Side-chain swaps in a minibinder against Armadillo repeat-containing protein 7

The target was Armadillo repeat-containing protein 7.

Target sequence: MAQKPKIDPHVGRLGYLQALVTEFQETESQDAKEQVLANLANFAYDPGNYQYLRQLQVLDLFLDSLSEENETLIKFAIGGLCNLCADKANKEHVLQAGGLPLIIGCLSSPDEETVLSAVTTLMYLSSPGSRSHPELTSLPVVQCMLRFSISASTRLRNLAQIFLEDFCSPSQVAEAHSQQAHSALGIPLPKTEAPQQP

Starting binder sequence: SRIRELTLILEELKRQLSFIKEAMKQMPKNKDFYERIGGNKEAAEEFFEMEKEFFNEQVEKLEERIKEVEELLKEFEE

This is the structural model for those sequences.
């Protein structure tokens, strides 16, 4: 067993990323998993790494991590997915892999960064040319965005308002608003066919 | 609208900056991690410095872009 301590300057980015993926798969330490996921998610900022991250199946590693109980792993996984989903090939993979329900589930997180990343990821997945996924504007999603649109967080308000304006129809918003008011008050809204008042 | 587009760009840049800064806080917590990956202390030091340098460059780029977008948005307020 002869391990040379020599650092090859051409080990480069792919070799380091492979070492990170291997550590995540082999370690039993939650702290190490958190550190690896954070590092992988940060390398996802640079489109020059997308080919390496796809080769190492990091998209699937992030998706699998959204089902964890560890909120820190979830935060770094959804942040990494958000970084990758600006790319057409990556977002198509996420949709084909069944990632949409997992990403929607992140909207319920108590962590603001997780929610911001989830909303932004849903916007990437909703962009033009991707109209085959009605889950993106399902009643629960629109209800979440309505709640976020009155949040104390300026960042969350801004994103939620843009989502509602750009990706939802007026009828979807009106229906979610009606259902939310009825449920919150506990009083059934009357069904009426009265003429519109000017 | 142009203001709404710039606001979305700004919020995404701020998300990216906040996220990378949070991830950088994880780097010093477990120095044993870099030794496991590198196989020795010299390799561990080089991986740590390479990663630190990469993230610092990204932070600088993000801060510059945020400043540019904020200046553009100010022009619409004036």
């Amino acid at each position: 067993m002869a391990q040379k301590p020599k650092i090859d300057p051409h080990v480069g980015r792919l070799g380091y990323l492979q070492a990170l993926v291997t550590e995540f798969q082999e370690t039993e330490s939650q702290d190490a998993k958190e550190q690896v996921l954070a590092n992988l998610a940060n390398f996802a900022y640079d489109p020059g790494n997308y080919q390496y991250l796809r080769q190492l199946q990091v998209l699937d590693l992030f998706l699998d991590s959204l089902s964890e109980e560890n909120e820190t792993l979830i935060k770094f996984a959804i942040g990494g997915l958000c970084n990758l989903c600006a790319d057409k090939a990556n977002k198509e993979h996420v949709l084909q892999a069944g990632g949409l329900p997992l990403i929607i589930g992140c909207l319920s997180s108590p962590d603001e960064e997780t929610v911001l990343s989830a909303v932004t990821t849903l916007m990437y997945l909703s962009s033009p040319g991707s109209r085959s996924h009605p889950e993106l504007t399902s009643l629960p999603v629109v209800q979440c965005m309505l709640r976020f649109s009155i949040s104390a967080s300026t960042r969350l308000r801004n994103l939620a308002q843009i989502f509602l304006e750009d990706f939802c129809s007026p009828s979807q918003v009106a229906e979610a608003h009606s259902q939310q008011a009825h449920s919150a008050l506990g009083i059934p809204l009357p069904k009426t066919e009265a003429p519109q008042q000017p | 609208s142009r203001i709404r587009e710039l606001t979305l760009i700004l919020e995404e840049l701020k998300r990216q900056l906040s996220f990378i800064k949070e991830a950088m806080k994880q780097m010093p917590k477990n120095k044993d991690f870099y030794e496991r990956i590198g196989g020795n202390k010299e390799a561990a030091e080089e991986f740590f410095e390479m990663e630190k340098e990469f993230f610092n460059e990204q932070v600088e780029k993000l801060e510059e872009r945020i400043k540019e977008v904020e200046e553009l948005l100010k022009e619409f307020e004036e």

All structures were predicted, and all outcomes came from scoring those modelled interfaces, not from measurement.

1. The binder swap L8A left the score about level with that of the starting design. Leucine 8, in helix 1, had rested against target I162, which alanine hardly reached. This hydrophobic contact appeared dispensable, but the swap was not kept.

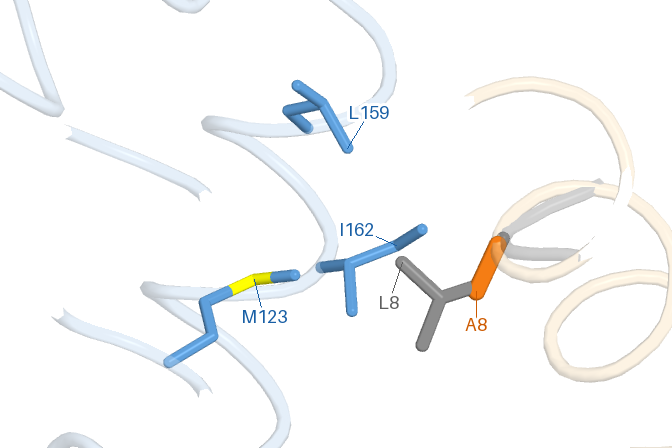
The L8A swap near target M123, L159 and I162, with the old side chain in gray, the new one in orange and target residues in blue. Dashes in these pictures mark polar contacts in a single prediction; the description keeps to bonds found in a majority of the models.

2. A variant combining T7I, E11G, R36Q and F47L was expected to bind about as well as the starting design, which was retained. Glycine 11 gave up a salt bridge to target R155, and glutamine 36 replaced another, to target E23, with a hydrogen bond. Binder positions 7 and 47 still met target N158 and Y16, respectively. Neither salt bridge seemed essential in this combination.

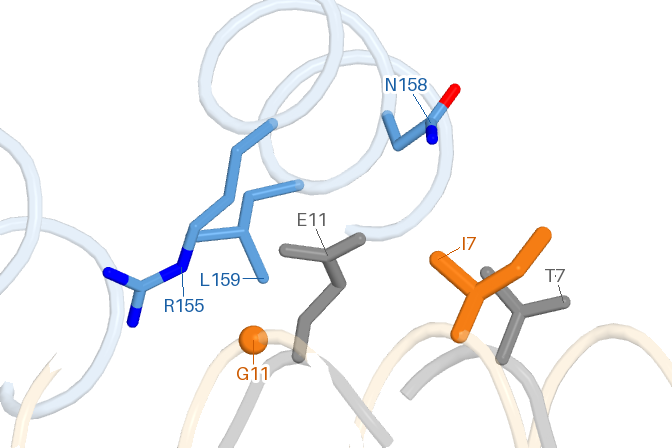
E11G and T7I beside target R155, N158 and L159.

3. Together, Y34I, E46R, F47Y and E51K were far inferior by the score and were dropped. Binder E51 had hydrogen-bonded to target Y16 and N39, and binder F47 had leaned on that same tyrosine, whereas positions 34 and 46 had made little or no contact. The variant could not be placed reliably on the target. Charge reversal at position 51 was a plausible cause, but it was not tested alone.

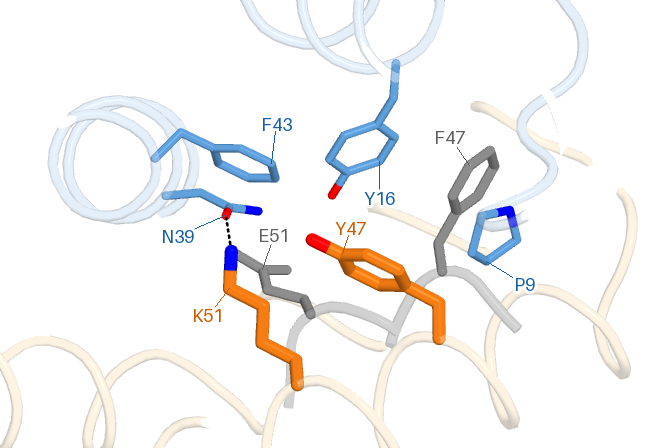
E51K and F47Y with target P9, Y16, N39 and F43.

4. With R36K, in helix 2, predicted binding was essentially unchanged, and arginine stayed. Lysine preserved the salt bridge to target E23 and also lay against that residue, suggesting that either positive side chain suited the site.

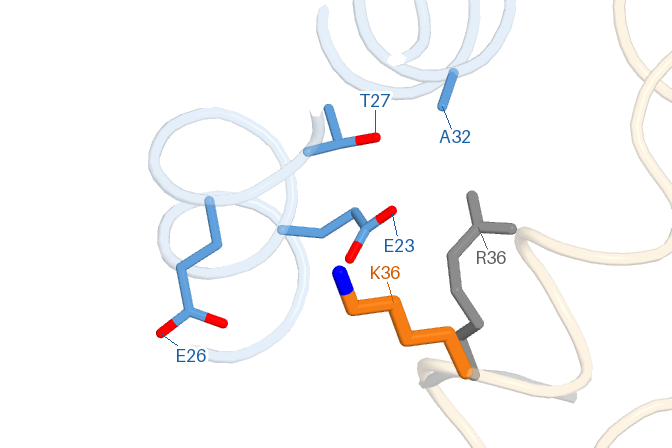
R36K near target E23, E26, T27 and A32.

5. The A23L variant was expected to be a much stronger binder and became the best design so far. From helix 1, alanine had reached only target A38, while leucine also engaged target A41, N42 and F76. The larger aliphatic side chain probably filled space left open among these residues. Elsewhere, binder E12 settled against target Y124 and binder R15 against target T120, although the salt bridge from binder E11 to target R155 was lost.

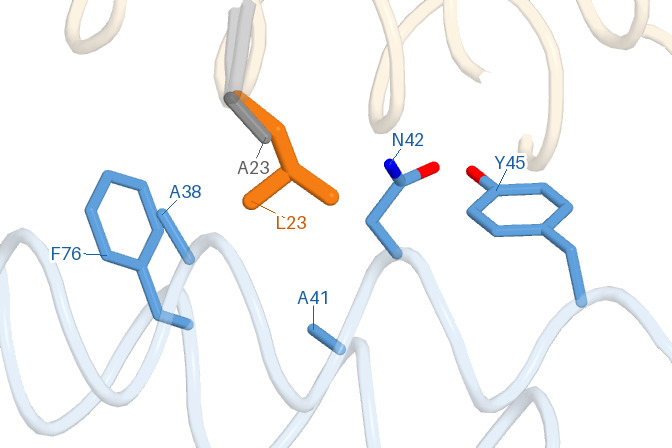
A23L among target A38, A41, N42, Y45 and F76.

6. Adding E11A, K14S, E46D and M50P gave a variant inferior by the score to the best design so far. Alanine 11 kept contact with target L159 but lost the hydrogen bond to target N158, and proline 50 lost methionine's contact with target Y16. Binder positions 14 and 46 made little or no contact in either form. Proline, which lacks a backbone amide hydrogen, may also have disturbed helix 3, though no single swap could be blamed.

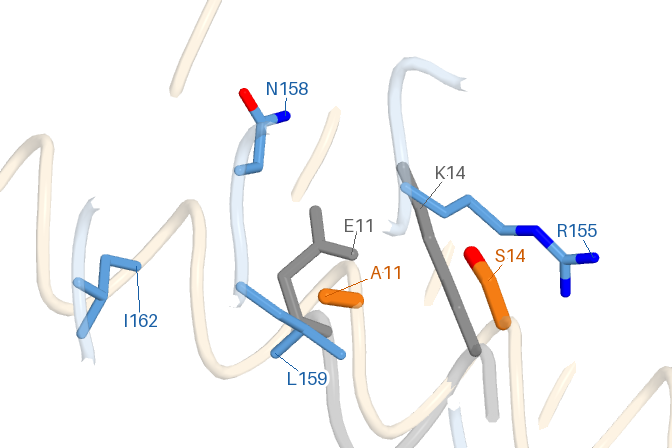
E11A and K14S alongside target R155, N158, L159 and I162.

7. The set S18W, I20Q, F33Y and L62Y was expected to make a much weaker binder and was discarded. Serine 18 had hydrogen-bonded to target E113 and R155; tryptophan instead lay against target K75 and E113. Tyrosine 33 gained a hydrogen bond to target N39 but lost phenylalanine's contacts with target L20 and Q35. Binder Q20 and Y62 both met target Y45. Lost polar bonds at position 18 or a poorer ring fit at position 33 could have contributed.

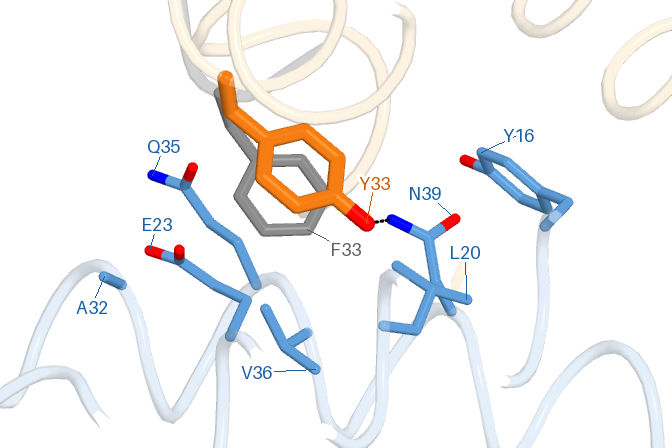
F33Y with target residues including L20, Q35, V36 and N39.

8. R15Y, made alone, was inferior by the score. Tyrosine retained arginine's contacts with target C82, L116 and S117, but not its hydrogen bond to target N83 or its contact with target T120. The hydrogen bond from binder E12 to target Y124 also disappeared. Arginine was kept; its flexible stem and multiple hydrogen-bond donors probably suited this partly polar patch better than a rigid ring.

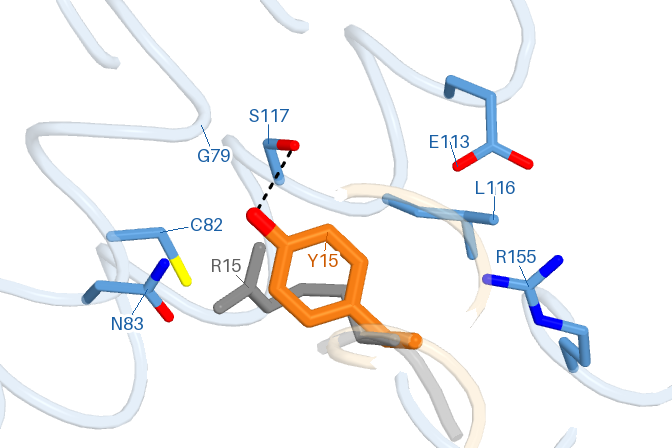
R15Y near target C82, N83, L116 and S117.

9. A variant carrying R4K, E11N, F19I and F47L was superior by the score and became the best design so far, with L23 retained. Lysine 4 kept the salt bridges to target E165 and D166 and reached target I162. Asparagine 11 hydrogen-bonded to target T120, where glutamate had bonded to target N158. Isoleucine 19 stayed against target A41 and G79, exchanging target Y45 and F76 for N42, while leucine 47 lost contact with target Y16. The binder also shifted on the target, so the gain may have reflected a better overall fit and could not be assigned to one swap.

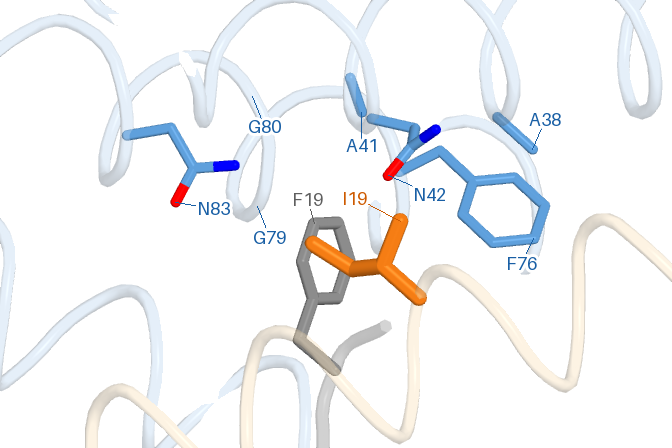
F19I among target residues including A41, N42, F76 and G79.

10. The reversion L23A was expected to be a weaker binder, so leucine stayed. It had spanned target A38, N39 and N42, of which alanine retained only A38, and binder I19 lost its hold on target N42 as well. New contacts from binder Q26, M27 and N30 evidently did not compensate. As in variant 5, filling this site appeared to matter.

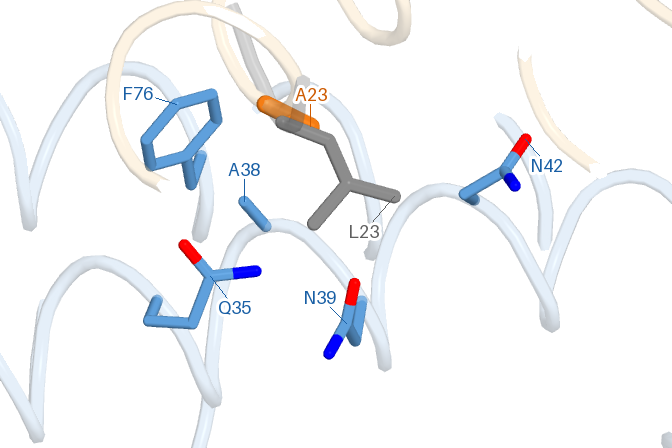
L23A beside target Q35, A38, N39, N42 and F76.

11. Q16N made no appreciable difference to the score and was not adopted. The shorter amide still met target Y45 and hydrogen-bonded to target N83, but no longer to target N42. Other contacts were exchanged, including a new hydrogen bond from binder E12 to target Y45, and the gains and losses may have balanced.

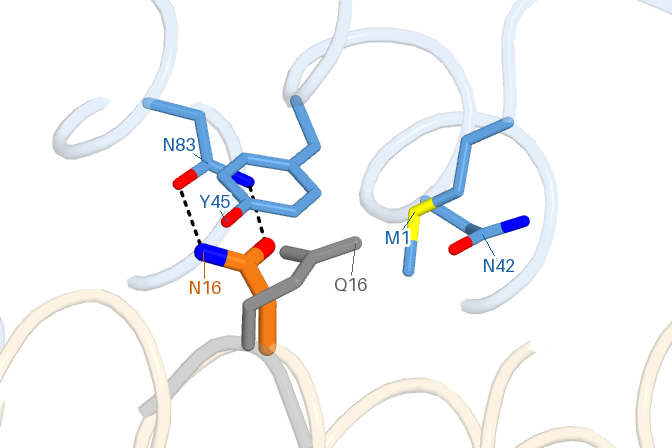
Q16N with target N42, Y45 and N83.

12. The combination of T7Q, I20Y, L23A and Y34L was inferior by the score to the best design so far. Alanine 23 only grazed the site leucine had occupied, although tyrosine 20 now lay against target N42. Glutamine 7 lost contact with target I162, and leucine 34 could not supply tyrosine's hydrogen bond to target Q35. L23A had already been unfavorable alone and probably explained at least part of the result.

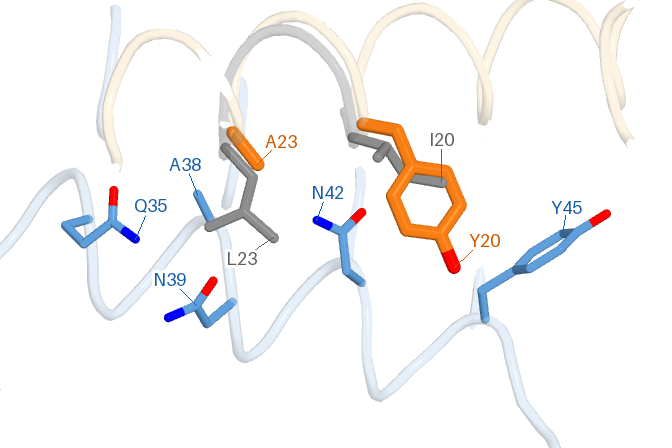
L23A and I20Y near target A38, N39, N42 and Y45.

13. After F55D, in helix 3, the design was expected to be neither a stronger nor a weaker binder, and the swap was set aside. Phenylalanine had only brushed target N39 and N42 in the best design so far, and aspartate was similarly marginal at target N42. This peripheral position probably explained why so large a chemical change was tolerated.

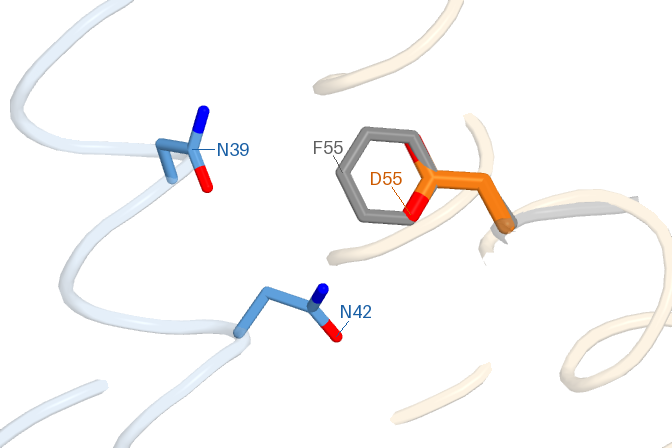
F55D beside target N39 and N42.

14. Introducing N11R, E22I, F33W and Y34F produced a variant far inferior by the score. No dependable placement emerged, leaving its contacts unknown. Previously, binder N11 and Y34 had hydrogen-bonded to target T120 and Q35, respectively, binder E22 had met target F76, and binder F33 had nestled among target Y16, A19, L20 and E23. Repulsion between arginine 11 and target R155, or crowding by tryptophan 33, was conceivable but unproven. None of the swaps was kept.

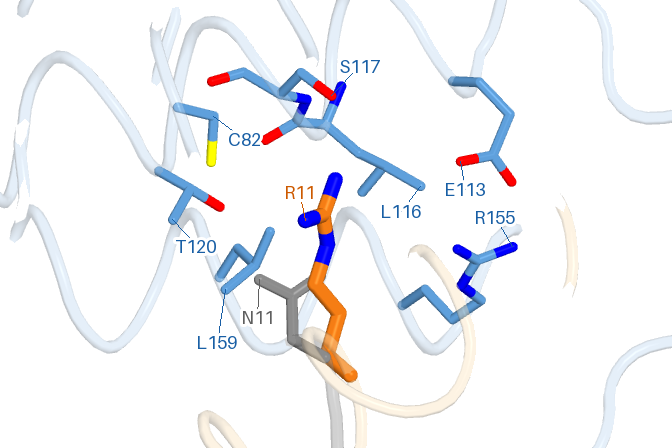
N11R with target residues including T120, R155 and L159.

15. E12M, K14R, L23E and M50G together were expected to yield a much weaker binder and were rejected. Glutamate at binder position 23 still met target A38 and N39 but lost N42, and it placed a charge where a hydrophobic residue had been favored. Arginine 14 brought its positive charge close to target R155, and methionine 12 lost the hydrogen bond to target Y124. Glycine 50 made no lasting contact and may have loosened helix 3. These possible costs could not be separated.

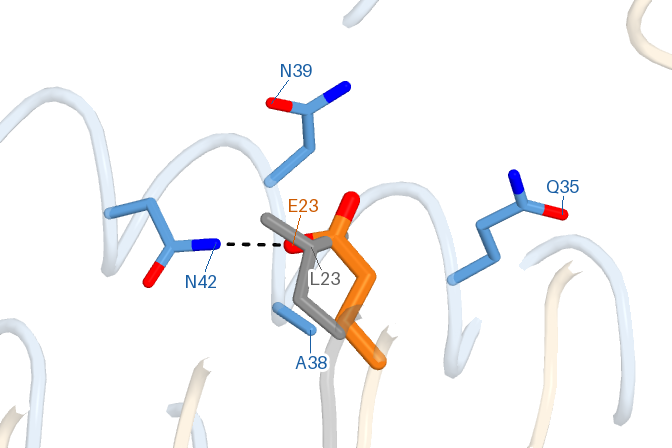
L23E near target Q35, A38, N39 and N42.

16. The E22S variant scored on a par with the best design so far and did not replace it. Serine, like glutamate, lay against target F76, suggesting that neither a long side chain nor a negative charge was needed here.

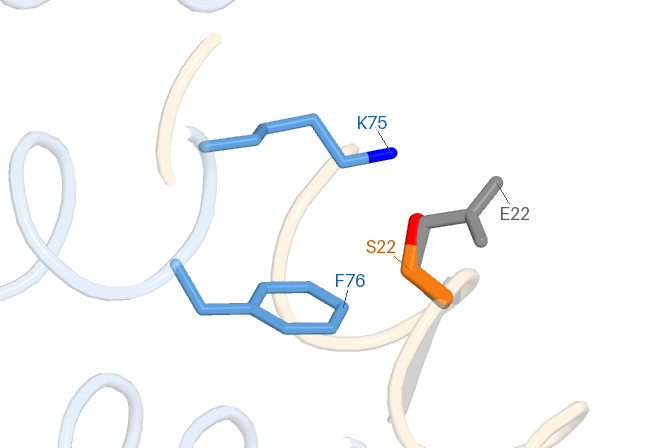
E22S alongside target K75 and F76.

17. For M50I, expected binding was about the same, and methionine was retained. Isoleucine sat more fully against target P9, and binder E51 gained a hydrogen bond to target N39. The contacts did not explain why these additions brought no benefit.

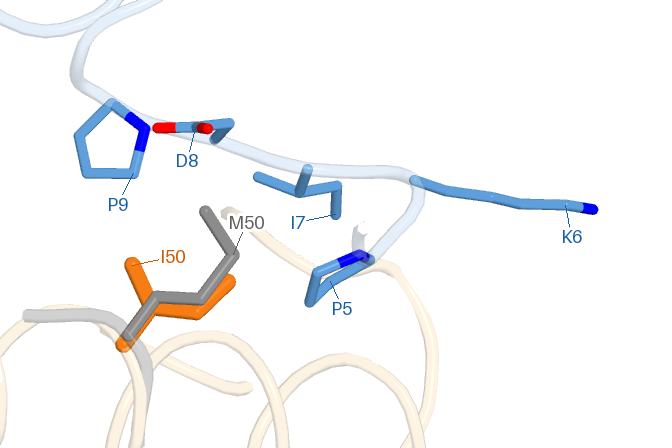
M50I beside the target segment from P5 to P9.

The best design overall was variant 9, which carried R4K, E11N, F19I, A23L and F47L relative to the starting design. It was far superior to the start by the score, and its interface was predicted with confidence.

Final binder sequence: SRIKELTLILNELKRQLSIIKELMKQMPKNKDFYERIGGNKEAAEELFEMEKEFFNEQVEKLEERIKEVEELLKEFEE

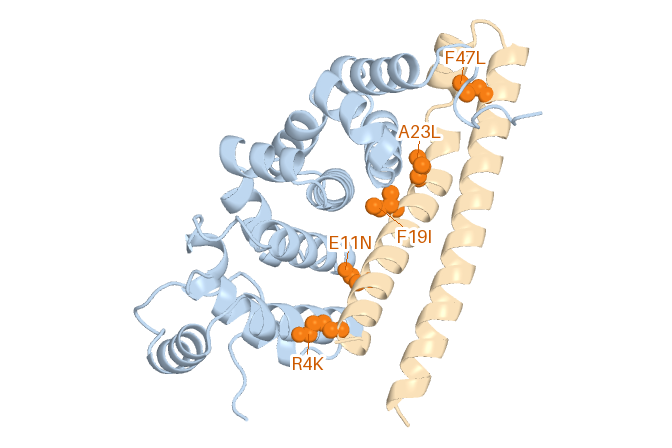
The whole final complex, with the target in pale blue, the binder in pale orange and the side chains that differ from the start as orange spheres.

The predictions favored an interface carried mainly by binder helix 1. The clearest preference was for leucine over alanine at position 23, giving a larger hydrophobic surface against target A38, N39 and N42. At position 15, arginine, hydrogen-bonded to target N83, was preferred to tyrosine. Support for lysine 4 near target E165 and D166, a neutral amide at position 11 near target T120, and isoleucine 19 against target A41, N42 and G79 came only as a group, together with leucine 47. Beyond helix 1, the favored model placed binder F33 against target Y16, A19 and L20, a positive residue at position 36 beside target E23, and hydrogen bonds from binder Y34 and E51 to target Q35 and Y16, although none was shown to be individually essential.

Binder positions 8, 16, 22, 36, 50 and 55 each tolerated a single swap without predicted gain. The predictions argued most directly against alanine at position 23 and tyrosine at position 15. Less certainly, because they appeared only in combinations, features to avoid included a negative charge at position 23, arginine at position 11 or 14 near target R155, bulkier residues at positions 18 and 33, charge reversal at position 51, and proline or glycine within helix 3.